Reshaping a minibinder against an OmpA family protein

The target is an OmpA family protein from Acinetobacter baumannii: MPGSITFDTNKSNIKDQYKPEIAKVAEKLSEYPNATARIEGHTDNTGPRKLNERLSLARANSVKSALVNEYNVDASRLSTQGFAWDQPIADNKTKEGRAMNRRVFATITGSRTVVVQPGQEAAAPAAAQ

We start from this 86-residue minibinder: QLKISLKRSGKVLKLFLRRNGKVKVDAKGLSKKEIIKMLEEAIDEIIEEAIEENPEFADDPYFVFDEDDIEAIEYLVYVYNYYNNQ

In silico complex, binder last:
């Protein structure tokens, strides 16, 4: 997944190469002042479940902390959730797939709902219902 | 060399962390299921101790881990994966 923020095994620190992706999320939140973002953390399927529950949340919190501290995003606009290994996007049986699964996504919601993966333009808004 | 000893119900699991990145495991008298459970409990104990010492970070104990905590978790998970994949 190009532009995704990914992590090394058992790590929740944001590598410097992904700081521009954080900036893109902050830019979208600035463009939509009423929007909020849910920051979603994920792991590969190795290691014990309880560790991965904590690690996935820690990854999301690292991104939130960067948005708050480095880009002055109001913390009340950001929520974090960890999903452990429950939502893989690649094959956990390969080293490359596991690396892709160790990731964070952001979902931005406001007066219209957009879905943003870090490093991607916002998706078309959800159809009015 | 880092040595980790885990005791449960009178049984002992020892991990010896060598400089070449290999782990020597002394699991005499332990089944695979016992080893896996002891490793899970050891990892949980590191996490719970961090939360107990820093309750304001209960939702993010990784924030308060030092390098030794992270290293210990890495080695415990490495051994966990070895036995869980047999």
């Amino acid at each position: 997944m190009p532009g995704s923020i990914t992590f090394d095994t058992n790590k929740s620190n944001i590598k410097d190469q992904y700081k521009p992706e954080i900036a893109k999320v902050a830019e979208k939140l600035s463009e939509y002042p009423n929007a909020t973002a849910r920051i979603e953390g994920h792991t590969d399927n190795t290691g014990p479940r309880k560790l991965n529950e904590r690690l996935s949340l820690a990854r999301a919190n690292s991104v939130k902390s960067a948005l708050v501290n480095e880009y002055n995003v109001d913390a009340s606009r950001l929520s974090t959730q960890g999903f452990a290994w429950d939502q893989p996007i690649a094959d956990n049986k390969t080293k490359e797939g596991r690396a892709m699964n160790r990731r964070v996504f952001a979902t931005i919601t406001g007066s219209r709902t957009v879905v943003v993966q870090p490093g991607q333009e916002a998706a078309a808004p959800a159809a009015a219902q | 060399q880092l040595k980790i000893s885990l005791k449960r119900s009178g049984k002992v699991l020892k991990l010896f962390l060598r400089r070449n990145g290999k782990v020597k495991v002394d699991a005499k008298g332990l089944s695979k299921k016992e080893i896996i459970k002891m490793l899970e409990e050891a990892i949980d104990e590191i996490i719970e101790e961090a939360i107990e010492e820093n309750p304001e970070f209960a939702d993010d104990p990784y924030f308060v881990f030092d390098e030794d905590d992270i290293e210990a978790i890495e080695y415990l998970v490495y051994v966990y994966n070895y036995y869980n994949n047999q």

All structures and outcomes here are computed predictions, and none has been measured.

1. We begin with I47V and I70Y. The binder's I47, in helix 1, rests against target R54, while I70, in helix 2, only grazes target K11. Carrying both, the binder is predicted to bind more strongly. V47 still meets R54, Y70 lies against K11, and binder D60 gains a hydrogen bond to target S12. A ring may suit the lysine's long carbon chain, though we cannot separate the two substitutions. This becomes the incumbent, the best design so far, on which we build.

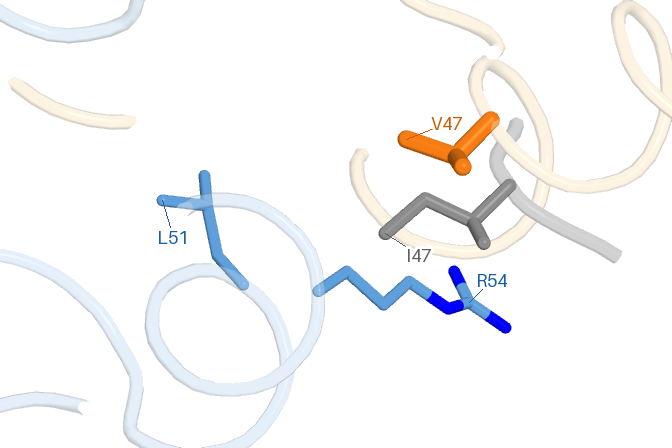
I47V beside target L51 and R54, with the old side chain gray, the new one orange and target residues blue. These views use one predicted model apiece and draw its polar contacts as dashes; a bond that most other predictions lack is treated as absent in the text.

2. Next come E48Q and D59E. E48, in helix 1, forms salt bridges with target K50 and R54, and loop residue D59 touches target N61, hydrogen-bonding through backbone. Edited this way, the binder is expected to bind much less strongly. No reliable placement emerges. Losing the charge at 48 is a plausible cause, but the longer acid at 59 may contribute.

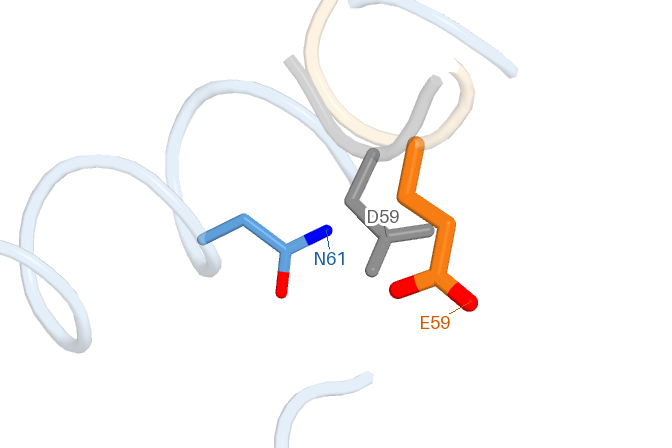
D59E near target N61, overlaid on the earlier pose.

3. Now take V47Q with N81G. V47 contacts target R54, and N81, in helix 2, hydrogen-bonds to the backbone of target G47. Versus the incumbent, this design is predicted to be far weaker. Its position on the target is uncertain. Glycine cannot make that side-chain bond and tends to loosen helices, while glutamine makes a greasy contact polar, so either could be responsible.

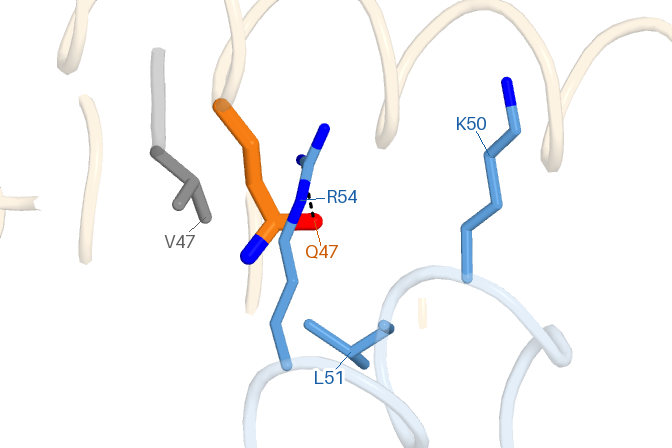
V47Q among target K50, L51 and R54.

4. E48D shortens the acid that pairs with target K50 and R54. The computed effect on binding is a large reduction, with no dependable pose. Since the charge is preserved, we can infer that reach matters, although aspartate is also less comfortable in a helix.

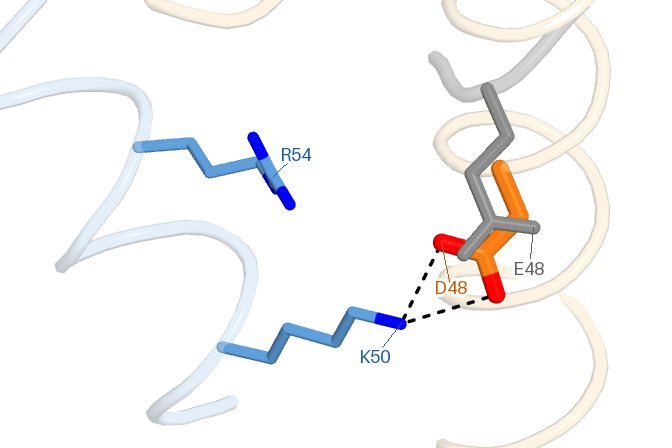
E48D beside target K50 and R54.

5. Y62D replaces a loop tyrosine that lies on L55 and A58 of a target helix. The predicted verdict is strongly destabilizing for binding. The complex has no well-defined arrangement, probably because a small, charged side chain covers this nonpolar patch poorly.

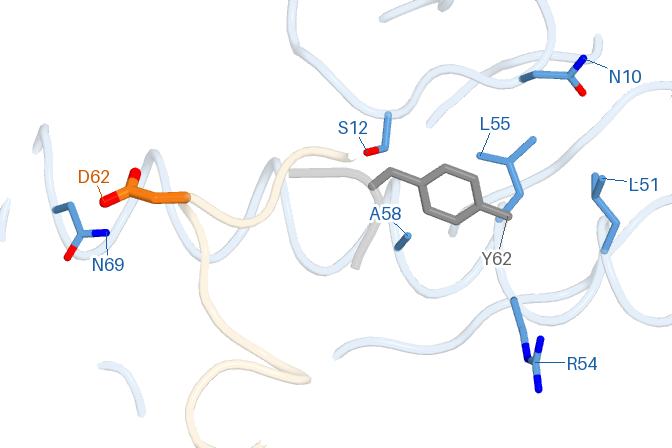
Y62D overlaid on the earlier pose, near target L51, R54, L55 and A58.

6. Consider F63Y with E74D. Loop residue F63 has no steady target contact, and E74, in helix 2, just brushes target N10. What happens to predicted binding is that it goes up. Y63 still makes no lasting contact, but D74 hydrogen-bonds to N10, and binder Y62 now reaches target L51. The shorter acid may fit N10 better, though an indirect contribution from Y63 remains possible. We carry both forward in the new incumbent.

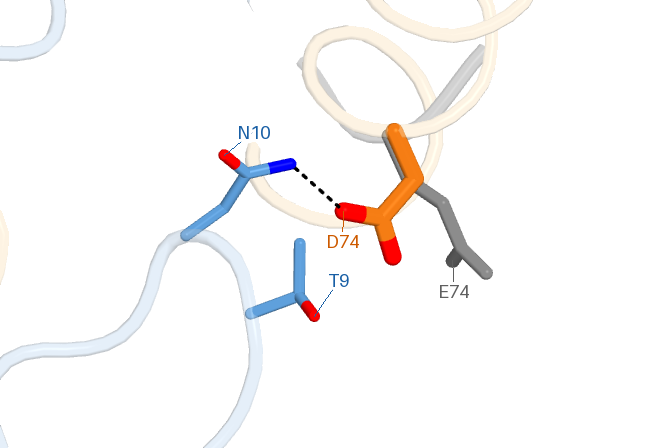
E74D next to target T9 and N10.

7. We turn to I43Q and D60E. I43, in helix 1, sits against target P48 and L51, while loop residue D60 bonds to target S12 and touches A58. Carrying this pair, the binder is predicted to be much weaker. It has no convincing docked position. Added polarity at 43 or added length at 60 could each spoil a close fit.

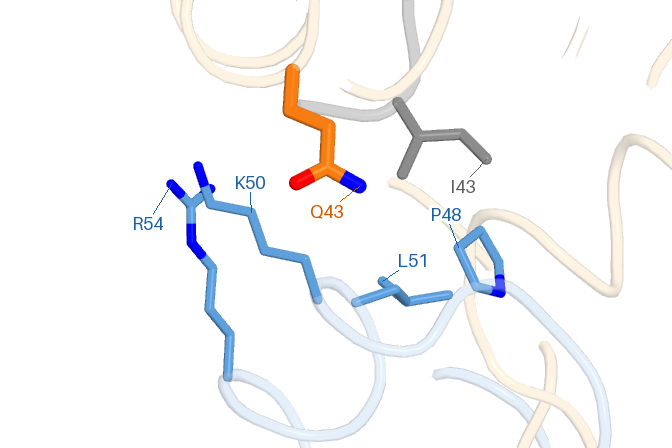
I43Q overlaid on the earlier pose, near target P48 and L51.

8. Here we have D44E and I73T. D44, in helix 1, leans on target K50 and forms a salt bridge with it, and I73, in helix 2, contacts target N10. If we make both substitutions, the binder is expected to hold far less tightly. Its pose is unresolved. The longer acid might misplace its charge, or threonine might offer N10 too little surface.

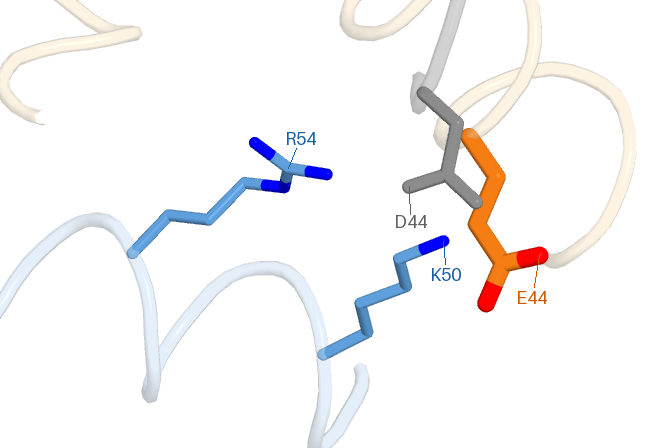
D44E beside target K50 and R54.

9. We revisit Y62D, now that the tyrosine covers target L51 as well as L55 and A58. Versus the present incumbent, this is predicted to be by far the weaker binder. Again no trustworthy pose appears, which suggests that the additions from design 6 cannot make up for the ring.

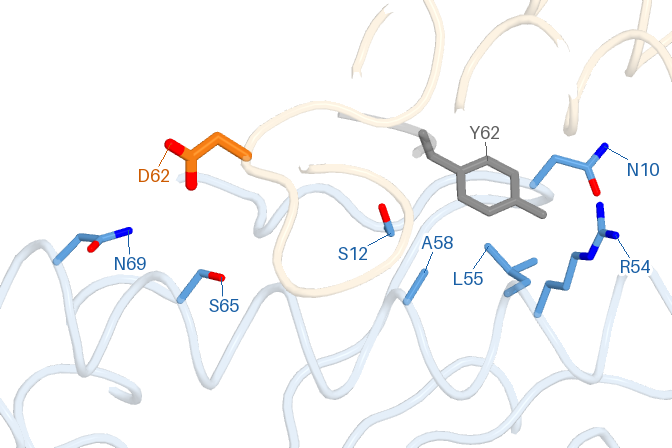
Y62D overlaid on the earlier pose, near target R54, L55 and A58.

10. I73A trims the side chain that rests on target N10. Its modelled effect is a steep reduction in binding, and the binder's placement becomes unclear. Bulk here probably supports that contact or the binder's own fold. So I73T could have been enough to account for design 8.

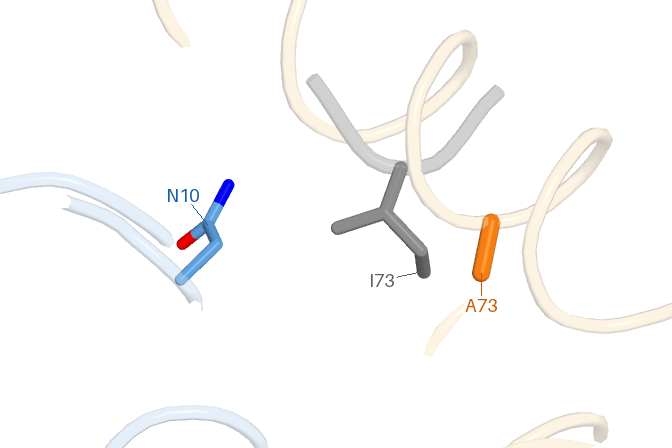
I73A next to target N10.

11. D60W puts a large ring where aspartate bonds to target S12 and touches A58. The prediction is that this greatly destabilizes binding. The binder shifts, and W60 only skims target N61. Binder D59 loses its hold on N61, and binder Y62 leaves target L51. Tryptophan seems too bulky for the site, and it gives up the S12 bond.

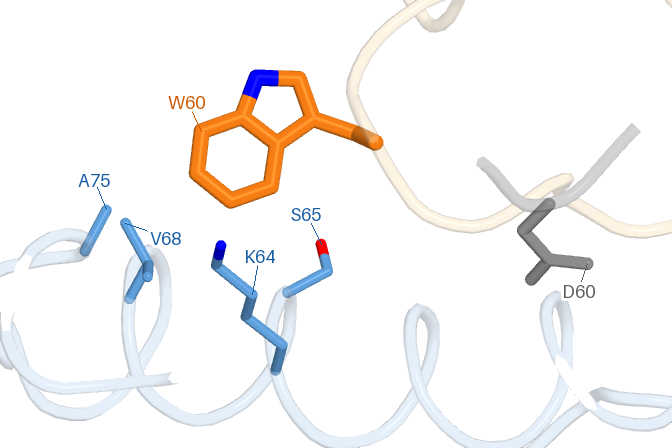
D60W near target K64, S65, V68 and A75, with the old binder overlaid on the new pose.

12. I43M exchanges the branched side chain on target P48 and L51 for a flexible, unbranched one. Predicted binding goes down sharply. M43 keeps P48 but loses L51, and binder Y62 loses L51 too. Being hydrophobic is apparently not enough here, and isoleucine's shape seems to matter.

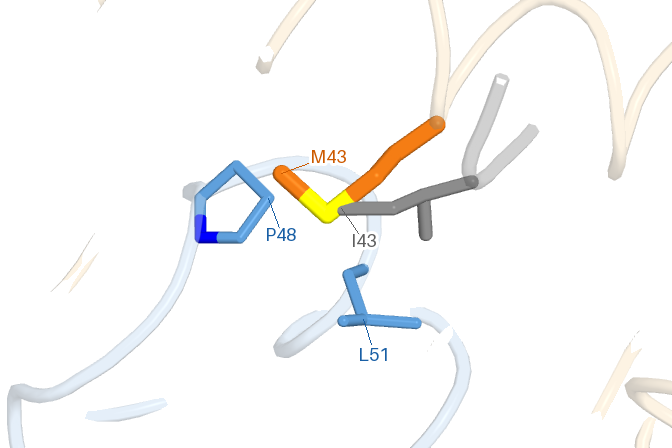
I43M beside target P48 and L51.

13. Y62F removes the hydroxyl from the ring lying on target L51, L55 and A58. Carrying it, the binder is predicted to be stronger than the incumbent. F62 keeps all three contacts and adds target R54. Without a polar tip to accommodate, the ring may settle more closely against the leucines and the arginine's carbon chain. This is our new incumbent.

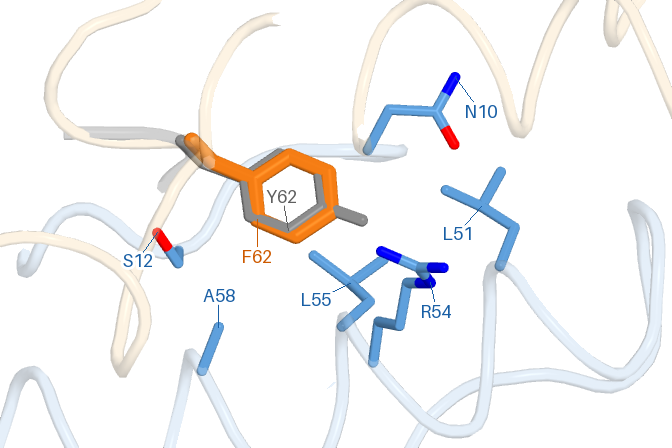
Y62F among target L51, R54, L55 and A58.

14. F62A cuts that ring, with its contacts to target L51, R54, L55 and A58, back to a methyl group. Edited so, the binder is expected to bind much more weakly. A62 touches only the target's S62. Binder D44 loses its salt bridge to R54, E48 stops resting against R54, and D59 no longer lies on target N61. The ring probably seats the binder for these other contacts.

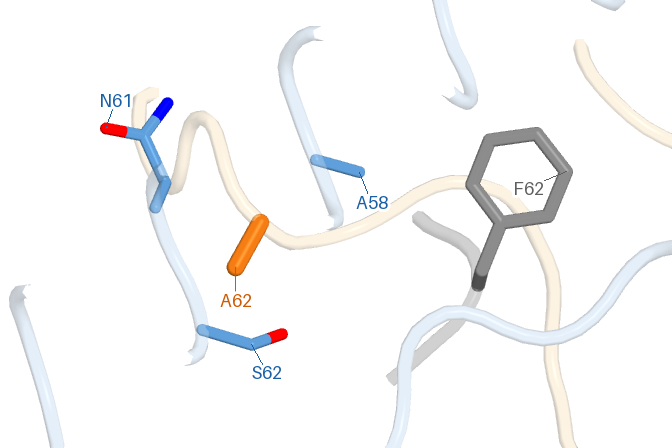
F62A near target A58, N61 and S62, with the old binder overlaid on the new pose.

15. F62Y and Y70I restore two starting residues, where F62 covers the patch around target L55 and Y70 lies on target K11. Versus the incumbent, the design is predicted to be much weaker. Y62 keeps L55 and A58 but trades L51 and R54 for target N10. I70 scarcely reaches N10 and K11, and binder E48 loses its close fit against R54. This agrees with designs 1 and 13, without telling us each reversal's share.

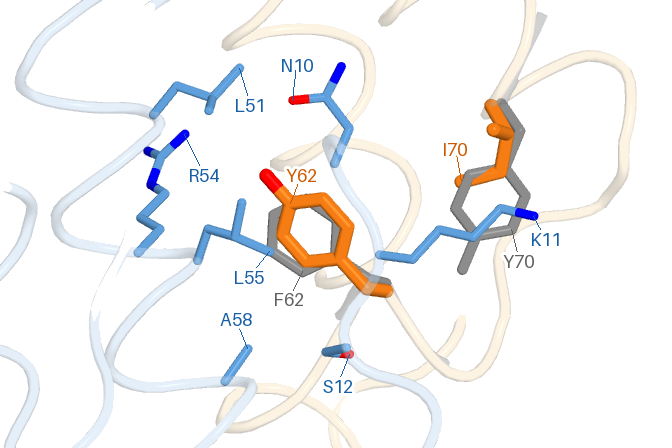
F62Y and Y70I, with target N10, K11, L51, R54, L55 and A58.

16. Take E40I with D60S. E40, in helix 1, touches target P48, and D60 contacts target S12 and A58. The computed effect is a large loss of binding, with no settled pose. Serine may be a poorer partner for S12 than a carboxylate, but we cannot exclude a cost from E40I.

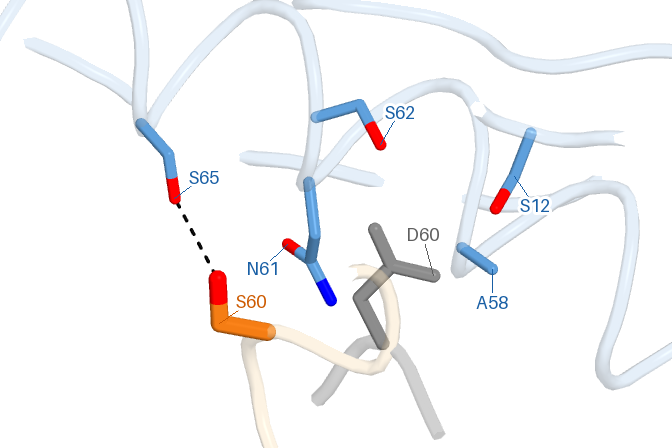
D60S near target S12, A58 and N61.

17. D60V comes with Y80N. D60 supplies the bond to target S12, and Y80, in helix 2, covers target G47 and P48. The predicted verdict is severely destabilizing. The binder cannot be placed with confidence. Valine's side chain cannot hydrogen-bond, and asparagine lacks a broad face for the proline, so both may hurt.

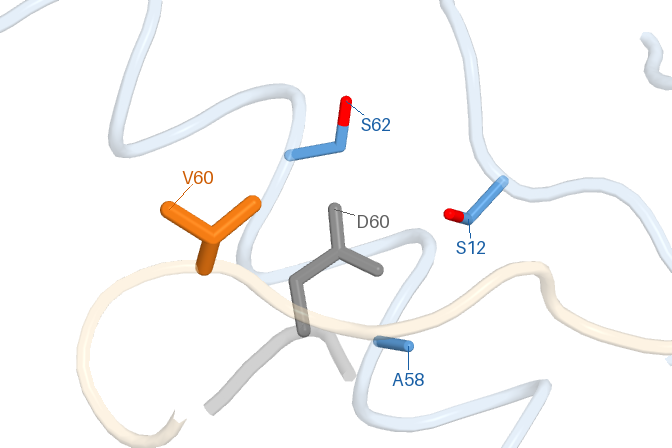
D60V overlaid on the earlier pose, near target S12, A58 and S62.

18. D44N neutralizes the acid that rests on target K50 and forms salt bridges with K50 and R54. Predicted binding stays about where it was. N44 still touches K50 and hydrogen-bonds to R54, although binder E48 no longer nestles against R54. A similarly sized polar group can apparently stand in for the charge. The incumbent keeps D44.

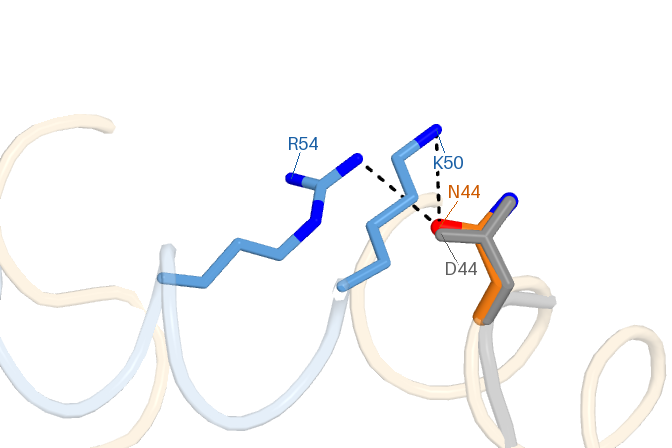
D44N beside target K50 and R54.

The best overall is design 13, which carries I47V, Y62F, F63Y, I70Y and E74D. It has a confidently modelled interface and is predicted to bind far better than the start.

Its sequence is: QLKISLKRSGKVLKLFLRRNGKVKVDAKGLSKKEIIKMLEEAIDEIVEEAIEENPEFADDPFYVFDEDDYEAIDYLVYVYNYYNNQ

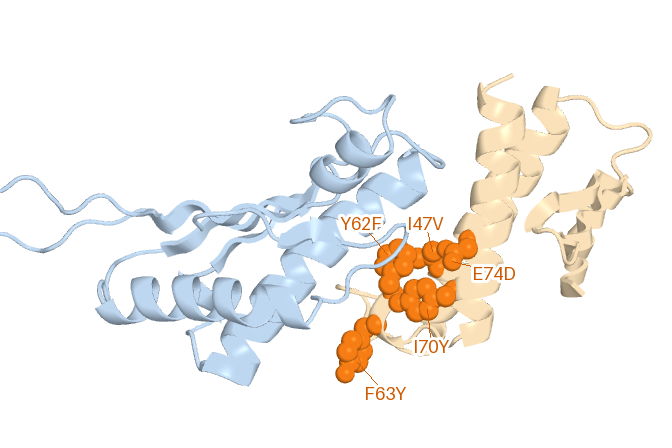
The final complex, with the target pale blue, the binder pale orange and side chains that differ from the start as orange spheres.

So what does this target want? The predictions favor an aromatic ring at binder position 62, with phenylalanine preferred to tyrosine, over target L51, R54, L55 and A58. They favor isoleucine at 43 against P48 and L51, and at 73 against N10. Facing the target's basic K50 and R54, they favor glutamate at 48 and accept either aspartate or asparagine at 44. At 60, they favor aspartate bonded to S12.

Other preferences rest on paired substitutions and are less certain: binder V47 on target R54, Y70 on K11, D74 on N10, Y80 over G47 and P48, and N81 bonded to the G47 backbone. The clearest things to avoid, by these predictions, are losing the ring at 62, shortening 48 or 73, methionine at 43 and tryptophan at 60.